The target is an RNA polymerase ECF-type sigma factor from Bacillales.

Target sequence: MKESRRDRLDDLYRHYARPLYYYLYKMSGSKETAEDLTQETFIKATVSLSFYKQEDVRAWLFKVARNAYLDEWRKRQRRNKIPFAGYLFSKGEMTSPYGLPEDSALKKESKEKVADLMSCLPEQYRSILYLREFESFSYSEIRETLDLSENQVKVTLHRARKKLAQLADEQWREEHD

Starting minibinder sequence: SEMTDAERKAKIKELREKIAIFKKEKAKLQAQLDALIASGDKSAAGIARQNTLVDDVDDTAHIITVKRIQIRALQ

The predicted pose of the binder on its target:
Amino acid sequence: MKESRRDRLDDLYRHYARPLYYYLYKMSGSKETAEDLTQETFIKATVSLSFYKQEDVRAWLFKVARNAYLDEWRKRQRRNKIPFAGYLFSKGEMTSPYGLPEDSALKKESKEKVADLMSCLPEQYRSILYLREFESFSYSEIRETLDLSENQVKVTLHRARKKLAQLADEQWREEHD
Amino acid sequence: SEMTDAERKAKIKELREKIAIFKKEKAKLQAQLDALIASGDKSAAGIARQNTLVDDVDDTAHIITVKRIQIRALQ
């Protein structure tokens, strides 16, 4: 049976829409922005999948998503808005609705801890940690996604891990974990 | 640079204990999600609750991953 372009796109969407959404959410701090950038990513993928020769489609999809995020970030920085990376996660409640006490308390605690740490990282550190530690990307996949050499991947990942651990220790000393 | 080997090991043990707690919470949330899906509730409220549970499972997994990164940085 021939696999149609529509069937391939549906498979990619089923496999990657949630991981891409969650990545973009952790980058931007906004569920609405993450939804918009996820759709933009798949629109761009639709045009490119006509070639069907992408050897590493996961790495490629995340590269497209990251570039869409960086484009949006540049637009907001040009309008003198505070960058997503250093501000939204560390200052605010996440965009989750906190209307019910039981759900709100549990969701708030979990999201505040995670948002504070990741939001304090430069974009490249957030991206490389997410790809490696959350999505289990190989070094080869990270090289393609971030346009880094193998040595740059190793050094950047090491530095990102140490920075995250440093921030976690500082937060713990100032607050209860 | 200032942390002794004993302090480092104690911190790693603390992080592992917290990971175990969050793993149990993640399993509880996953069971609630699985039960909601199995119920077949397709109402707007049911779908919204399903989406909330998916987010909660993901956020809990994220917390576990952050603590694993902390352990890796200490080793």
């Amino acid at each position: 049976m021939k696999e149609s372009r529509r069937d391939r796109l549906d498979d990619l969407y089923r496999h990657y829409a949630r991981p891409l959404y969650y990545y973009l959410y952790k980058m931007s701090g906004s569920k609405e922005t993450a939804e918009d950038l996820t759709q933009e990513t798949f629109i761009k993928a639709t045009v490119s999948l006509s070639f069907y020769k992408q050897e590493d489609v996961r790495a490629w999809l995340f590269k497209v998503a990251r570039n869409a995020y960086l484009d949006e970030w540049r637009k907001r920085q040009r309008r003198n808005k505070i960058p997503f990376a250093g501000y939204l996660f560390s200052k605010g409640e996440m965009t989750s609705p906190y209307g019910l006490p039981e759900d709100s308390a549990l969701k708030k605690e979990s999201k505040e801890k995670v948002a504070d740490l990741m939001s304090c990282l430069p974009e490249q550190y957030r991206s490389i940690l997410y790809l490696r530690e959350f999505e289990s990307f190989s070094y080869s996949e990270i090289r393609e996604t971030l346009d880094l050499s193998e040595n740059q991947v190793k050094v950047t990942l090491h530095r990102a891990r140490k920075k995250l651990a440093q921030l976690a220790d500082e937060q713990w000393r100032e607050e209860h974990d | 640079s200032e942390m002794t080997d004993a302090e480092r090991k104690a911190k790693i043990k603390e992080l592992r204990e917290k990971i175990a707690i969050f793993k149990k919470e993640k399993a509880k949330l996953q069971a609630q999600l699985d039960a909601l899906i199995a119920s077949g509730d397709k109402s707007a409220a049911g779908i919204a609750r399903q989406n909330t549970l998916v987010d909660d499972v993901d956020d809990t997994a994220h917390i576990i991953t952050v603590k694993r990164i902390q352990i890796r940085a200490l080793q």

All structures and binding effects here come from computation, not from measurement.

The first design combines p.Phe22Leu, at a position without stable target contact, and p.His62Glu, where histidine rests against target Tyr22, Val114 and Phe134. Following these mutations, the binder is predicted to bind more strongly, and it becomes the template for further mutations. In a shifted pose, Glu62 keeps the Val114 and Phe134 contacts and forms a salt bridge with target Lys26, while binder Lys11 pairs with target Asp169. Charge pairing plausibly helps, although neither mutation is tested alone.

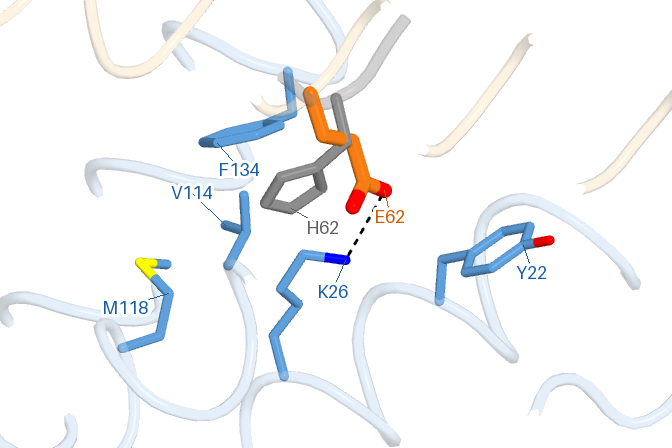
Binder p.His62Glu, old side chain gray and new orange, with target Tyr22, Lys26, Val114 and Phe134 in blue. Each close-up shows one of several predicted models, with close polar atoms joined by dashes; some don't hold up in repeat predictions, and the text doesn't count them.

Next, p.Leu22Met alters a noncontacting residue, and p.Ile69Met replaces an isoleucine lying against target Glu133, Arg161 and Leu164. A note on this pair: predicted binding drops sharply. No reliable pose emerges, so new contacts cannot be read. Flexible methionine may fit less well than branched isoleucine.

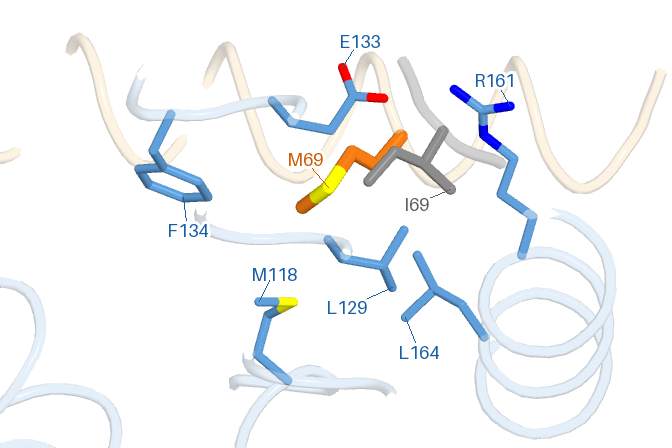
Binder p.Ile69Met beside target Glu133, Arg161 and Leu164.

Consider p.Asp56Asn with p.Ala73Thr. Binder Asp56 has no lasting target partner, while Ala73 grazes target Arg161, Lys162 and Ala165. Relative to the template, predicted affinity is greatly lowered. The binder cannot be placed with confidence; threonine may crowd the site, but either mutation could be responsible.

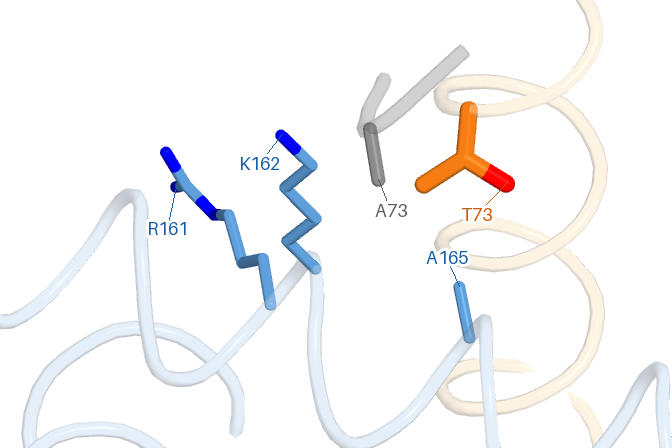
Binder p.Ala73Thr near target Arg161, Lys162 and Ala165.

The mutation p.Ala73Gly removes that same lightly touching methyl group. Following it, the binder is expected to bind more weakly. Glycine keeps the same neighbors, but the pose shifts and contacts with target Leu117, Asp169 and Trp172 are lost as others form. Glycine's flexibility may loosen the binder's second helix.

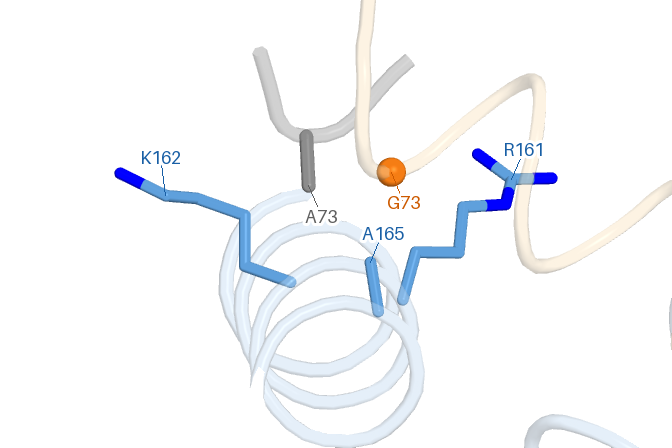
Binder p.Ala73Gly with target Arg161, Lys162 and Ala165.

In p.Ile69Glu with p.Arg72Tyr, both original residues touch target Arg161, and Arg72 forms a salt bridge with target Glu133. Here computed binding goes far down. There is no dependable structure, but placing a charge at a packing position and removing a salt bridge could each be costly.

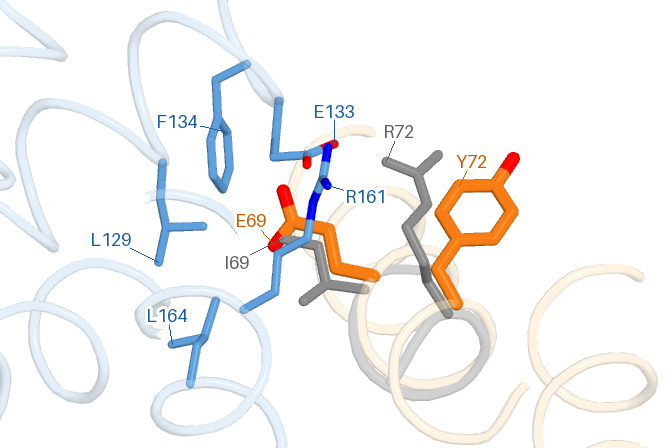
Binder p.Ile69Glu and p.Arg72Tyr laid onto the template's pose, with target Glu133, Arg161 and Leu164.

Take p.Val66Ala, which trims a valine nestled against target Val114, Leu117 and Trp172. Modelled affinity falls far below the template's. No convincing pose remains, probably because alanine is too small to fill this hydrophobic patch.

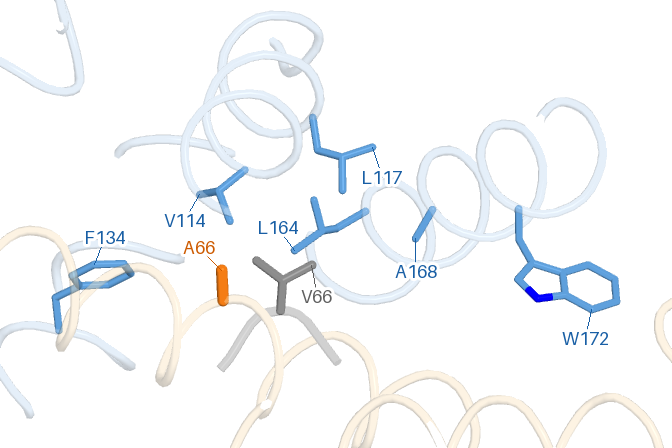
Binder p.Val66Ala among target Val114, Leu117 and Trp172.

With p.Val66Lys, the same valine becomes long and positively charged. After this change, the binder is predicted to bind much more weakly. Its placement is again uncertain; burying a charge among nonpolar side chains is the likely penalty.

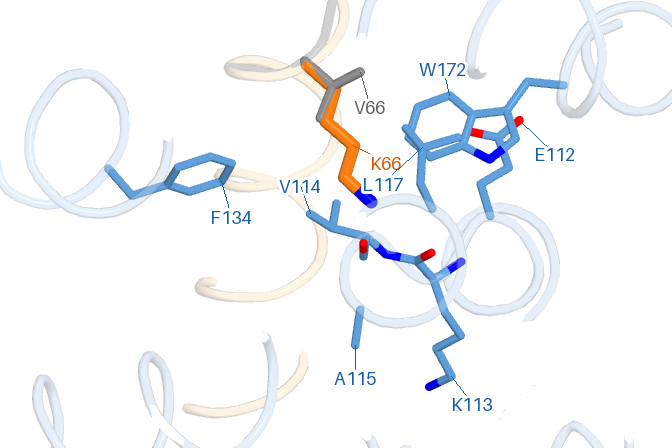
Binder p.Val66Lys laid onto the template's pose, near target Val114, Leu117 and Trp172.

The pair p.Leu22Val and p.Ile69Leu changes the noncontacting leucine and the isoleucine beside target Glu133, Arg161 and Leu164. For this pair, predicted binding goes steeply down. No trustworthy pose results. Leucine and isoleucine are the same size, so branching may matter, though an effect of binder position 22 cannot be excluded.

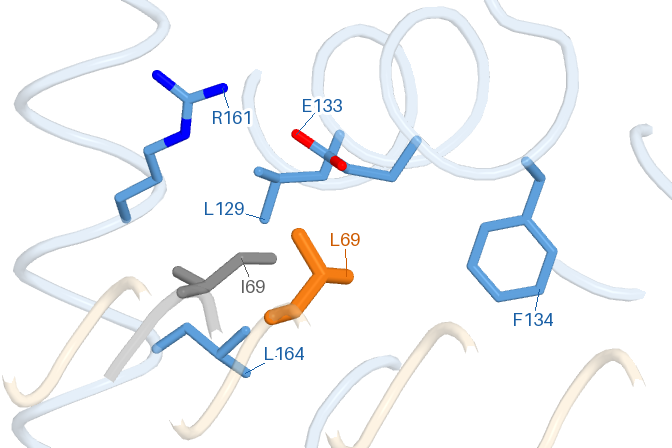
Binder p.Ile69Leu with target Glu133, Arg161 and Leu164.

Consider p.Asp59Asn, which neutralizes an aspartate that just brushes target Ser110. Predicted affinity is about level with the template's, and the template stays. Asn59 finds no steady partner, while binder Asp58 gains a hydrogen bond to target Tyr22 in a shifted pose. The original charge apparently contributes little.

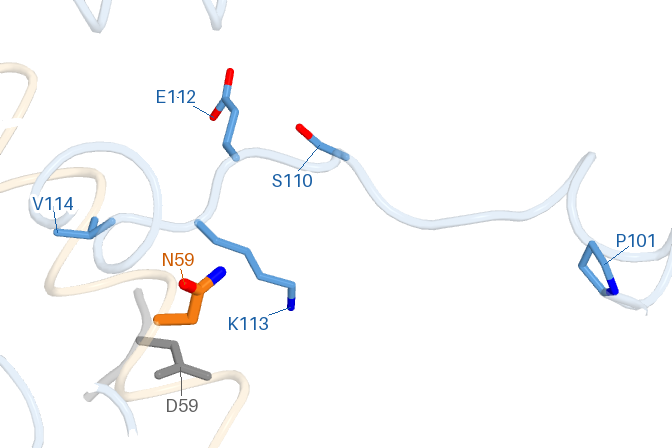
Binder p.Asp59Asn near target Ser110, Glu112 and Lys113.

The mutation p.Ala73Gln enlarges the alanine skirting target Arg161, Lys162 and Ala165. Following it, the binder is expected to bind far more weakly. The pose is unresolved, but together with threonine and glycine, this suggests a need for something both small and helix-favoring.

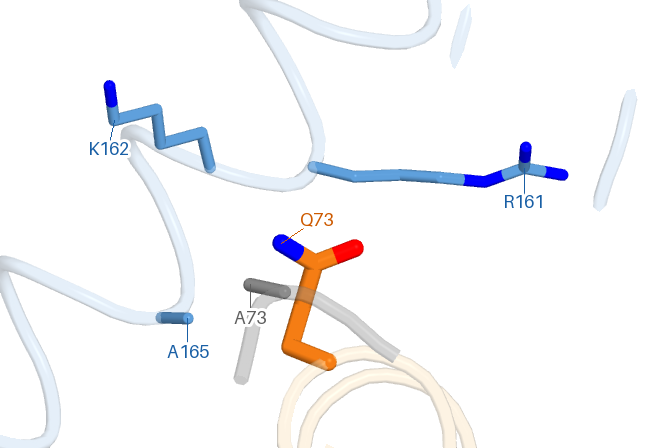
Binder p.Ala73Gln beside target Arg161, Lys162 and Ala165.

Next, p.Gln70Ile replaces a glutamine resting on target Ala165 and Ala168. A note on this mutation: computed binding drops greatly. Isoleucine keeps both contacts, but the binder shifts, and its Ile63 and Val66 lose target Trp172. Disturbing that hydrophobic cluster may explain the loss.

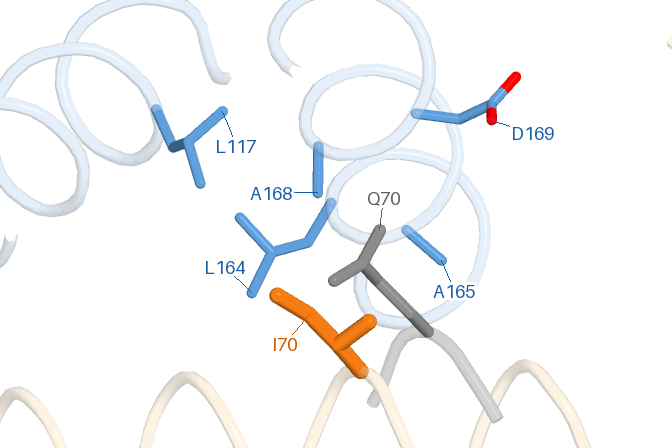
Binder p.Gln70Ile with target Ala165, Ala168 and Asp169.

Now take p.Glu14Ser, at a noncontacting site in the first helix, with p.Asp59Glu, at the aspartate grazing target Ser110. Predicted affinity is raised, and this design becomes the template. Glu59 forms a salt bridge with target Lys108, and as the pose shifts, binder Gln70 gains a hydrogen bond to target Asp169. Glutamate's longer reach is a plausible reason, though Ser14 may contribute.

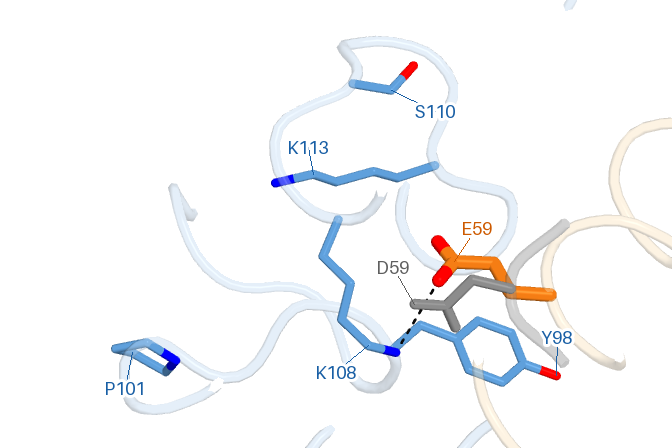
Binder p.Asp59Glu near target Lys108 and Ser110.

In the next design, p.Val54Ile changes a valine lightly touching target Arg18, and p.Glu59His replaces the partner of target Lys108. Following both, the binder is predicted to bind more weakly. Ile54 makes only glancing contacts, and His59 hydrogen-bonds to target Ser110. Salt bridges to target Lys108, Arg18 and Glu112 disappear, probably outweighing the gains.

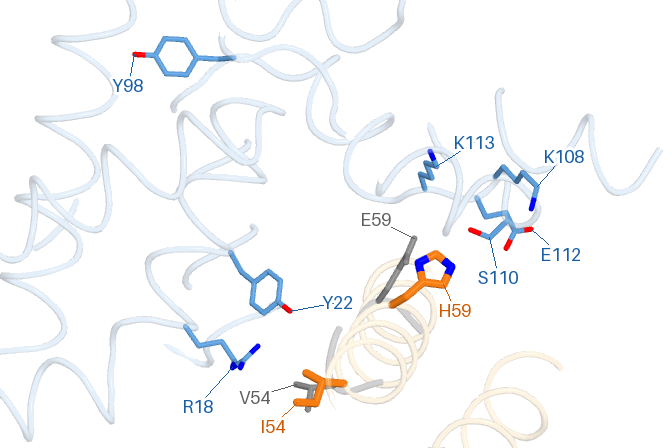
Binder p.Val54Ile and p.Glu59His with target Arg18, Tyr22, Lys108 and Ser110.

The pair p.Glu59Asn and p.Gln70Leu changes that same glutamate and the glutamine bonded to target Asp169. Here modelled binding goes far down. Asn59 has no stable partner, and Leu70 lies against target Leu164, Ala165 and Ala168, but its side chain cannot hydrogen-bond. Both polar losses may matter, as may renewed separation from target Trp172.

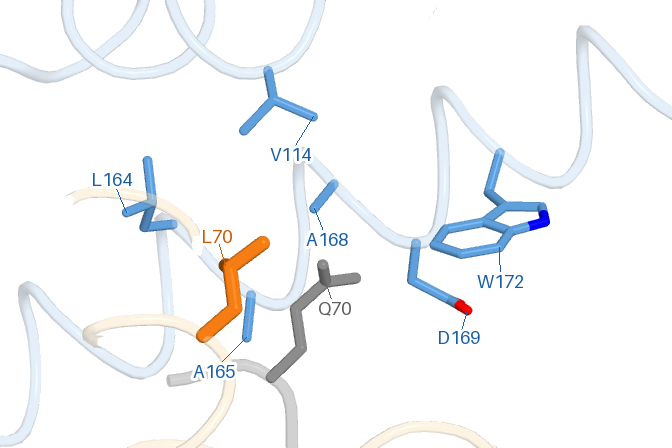
Binder p.Gln70Leu among target Leu164, Ala165, Ala168 and Asp169.

Consider p.Asp58Gln, where aspartate only just reaches target Tyr22. Relative to the template, predicted affinity is raised, and the mutation is carried forward. Gln58 settles against that tyrosine, and binder Thr65 regains target Glu133. A longer, neutral side chain likely suits the aromatic ring better.

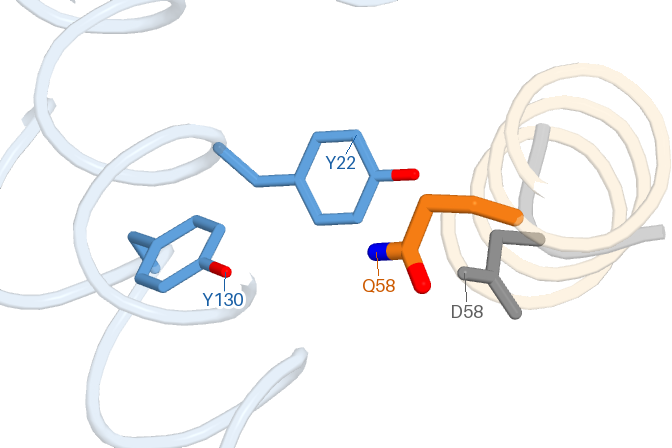
Binder p.Asp58Gln beside target Tyr22 and Tyr130.

Together, p.Glu62Gly and p.Gln70Asn remove the side chain paired with target Lys26 and shorten the one bonded to target Asp169. After these changes, the binder is expected to bind much more weakly. It adopts a different pose, with Gly62 scarcely touching the target and Asn70 making no lasting contact. Lost reach at either site could be the cause.

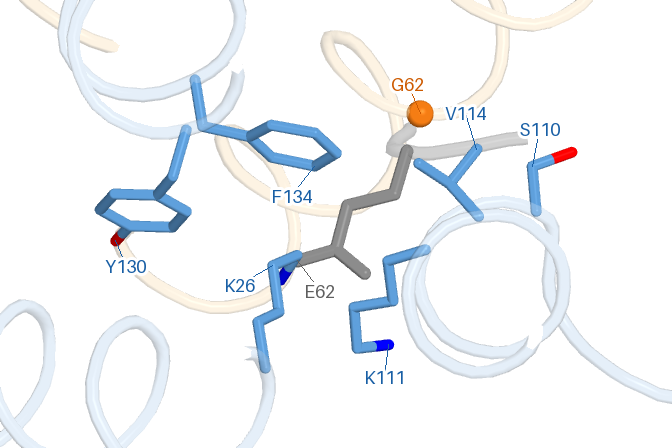
Binder p.Glu62Gly with target Lys26, Val114 and Phe134.

On its own, p.Glu62Asn replaces the glutamate contacting target Lys26, Val114 and Phe134. A note on this change: predicted binding falls steeply. Asn62 retains only target Val114, suggesting that glutamate's charge, length or both are important.

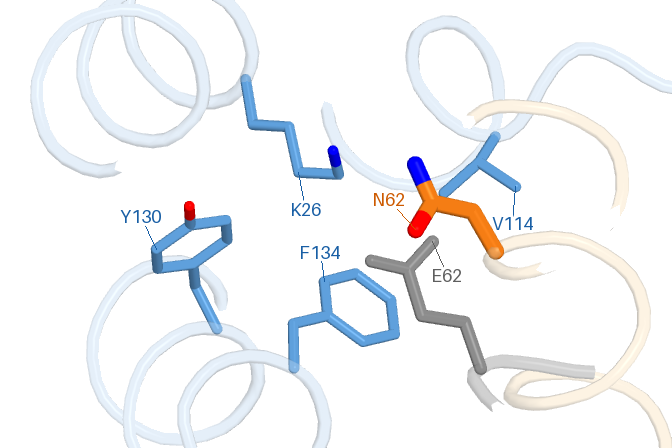
Binder p.Glu62Asn near target Lys26, Val114 and Phe134.

Consider p.Asn51Phe, at an asparagine that brushes target Arg18. Computed affinity is neither clearly raised nor lowered, so the template stands. Phe51 makes no consistent contact, probably because it lies beyond the edge of the interface.

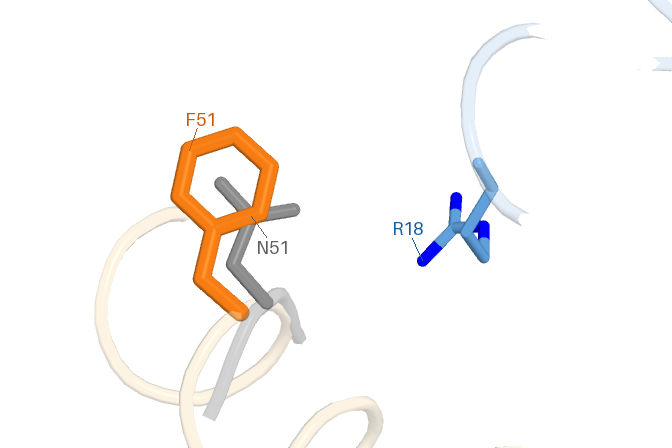
Binder p.Asn51Phe with target Arg18.

The best design overall carries p.Glu14Ser, p.Phe22Leu, p.Asp58Gln, p.Asp59Glu and p.His62Glu. It has a confidently modelled interface and is predicted to bind far better than the starting binder.

Final sequence: SEMTDAERKAKIKSLREKIAILKKEKAKLQAQLDALIASGDKSAAGIARQNTLVDDVQETAEIITVKRIQIRALQ

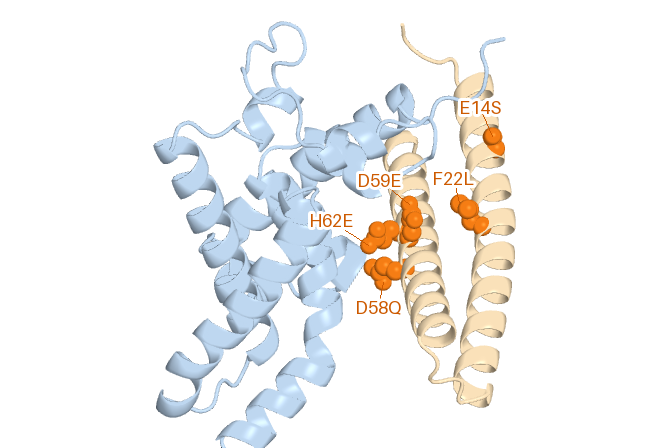
The whole final complex, target pale blue and binder pale orange, with side chains that differ from the start as orange spheres.

For this target, the predictions favor a binder whose second helix presents a closely fitting hydrophobic center. Binder Val66 meets target Val114, Leu164 and Trp172, supported by binder Ile63 and Thr65. Isoleucine appears preferred at binder position 69, although its replacements all come with a second mutation, and alanine is favored at 73.

Around that center, the predictions favor long polar side chains on the binder: Glu62 for target Lys26, Gln58 for target Tyr22, and Gln70 for target Asp169, which also pairs with binder Lys11. Binder Glu59 is a less certain preference, since it arrives with another mutation and its salt bridge is absent from the final model. The changes to avoid are shrinking or charging binder position 66, shortening and neutralizing 62, making 70 hydrophobic, and putting glycine or a larger side chain at 73.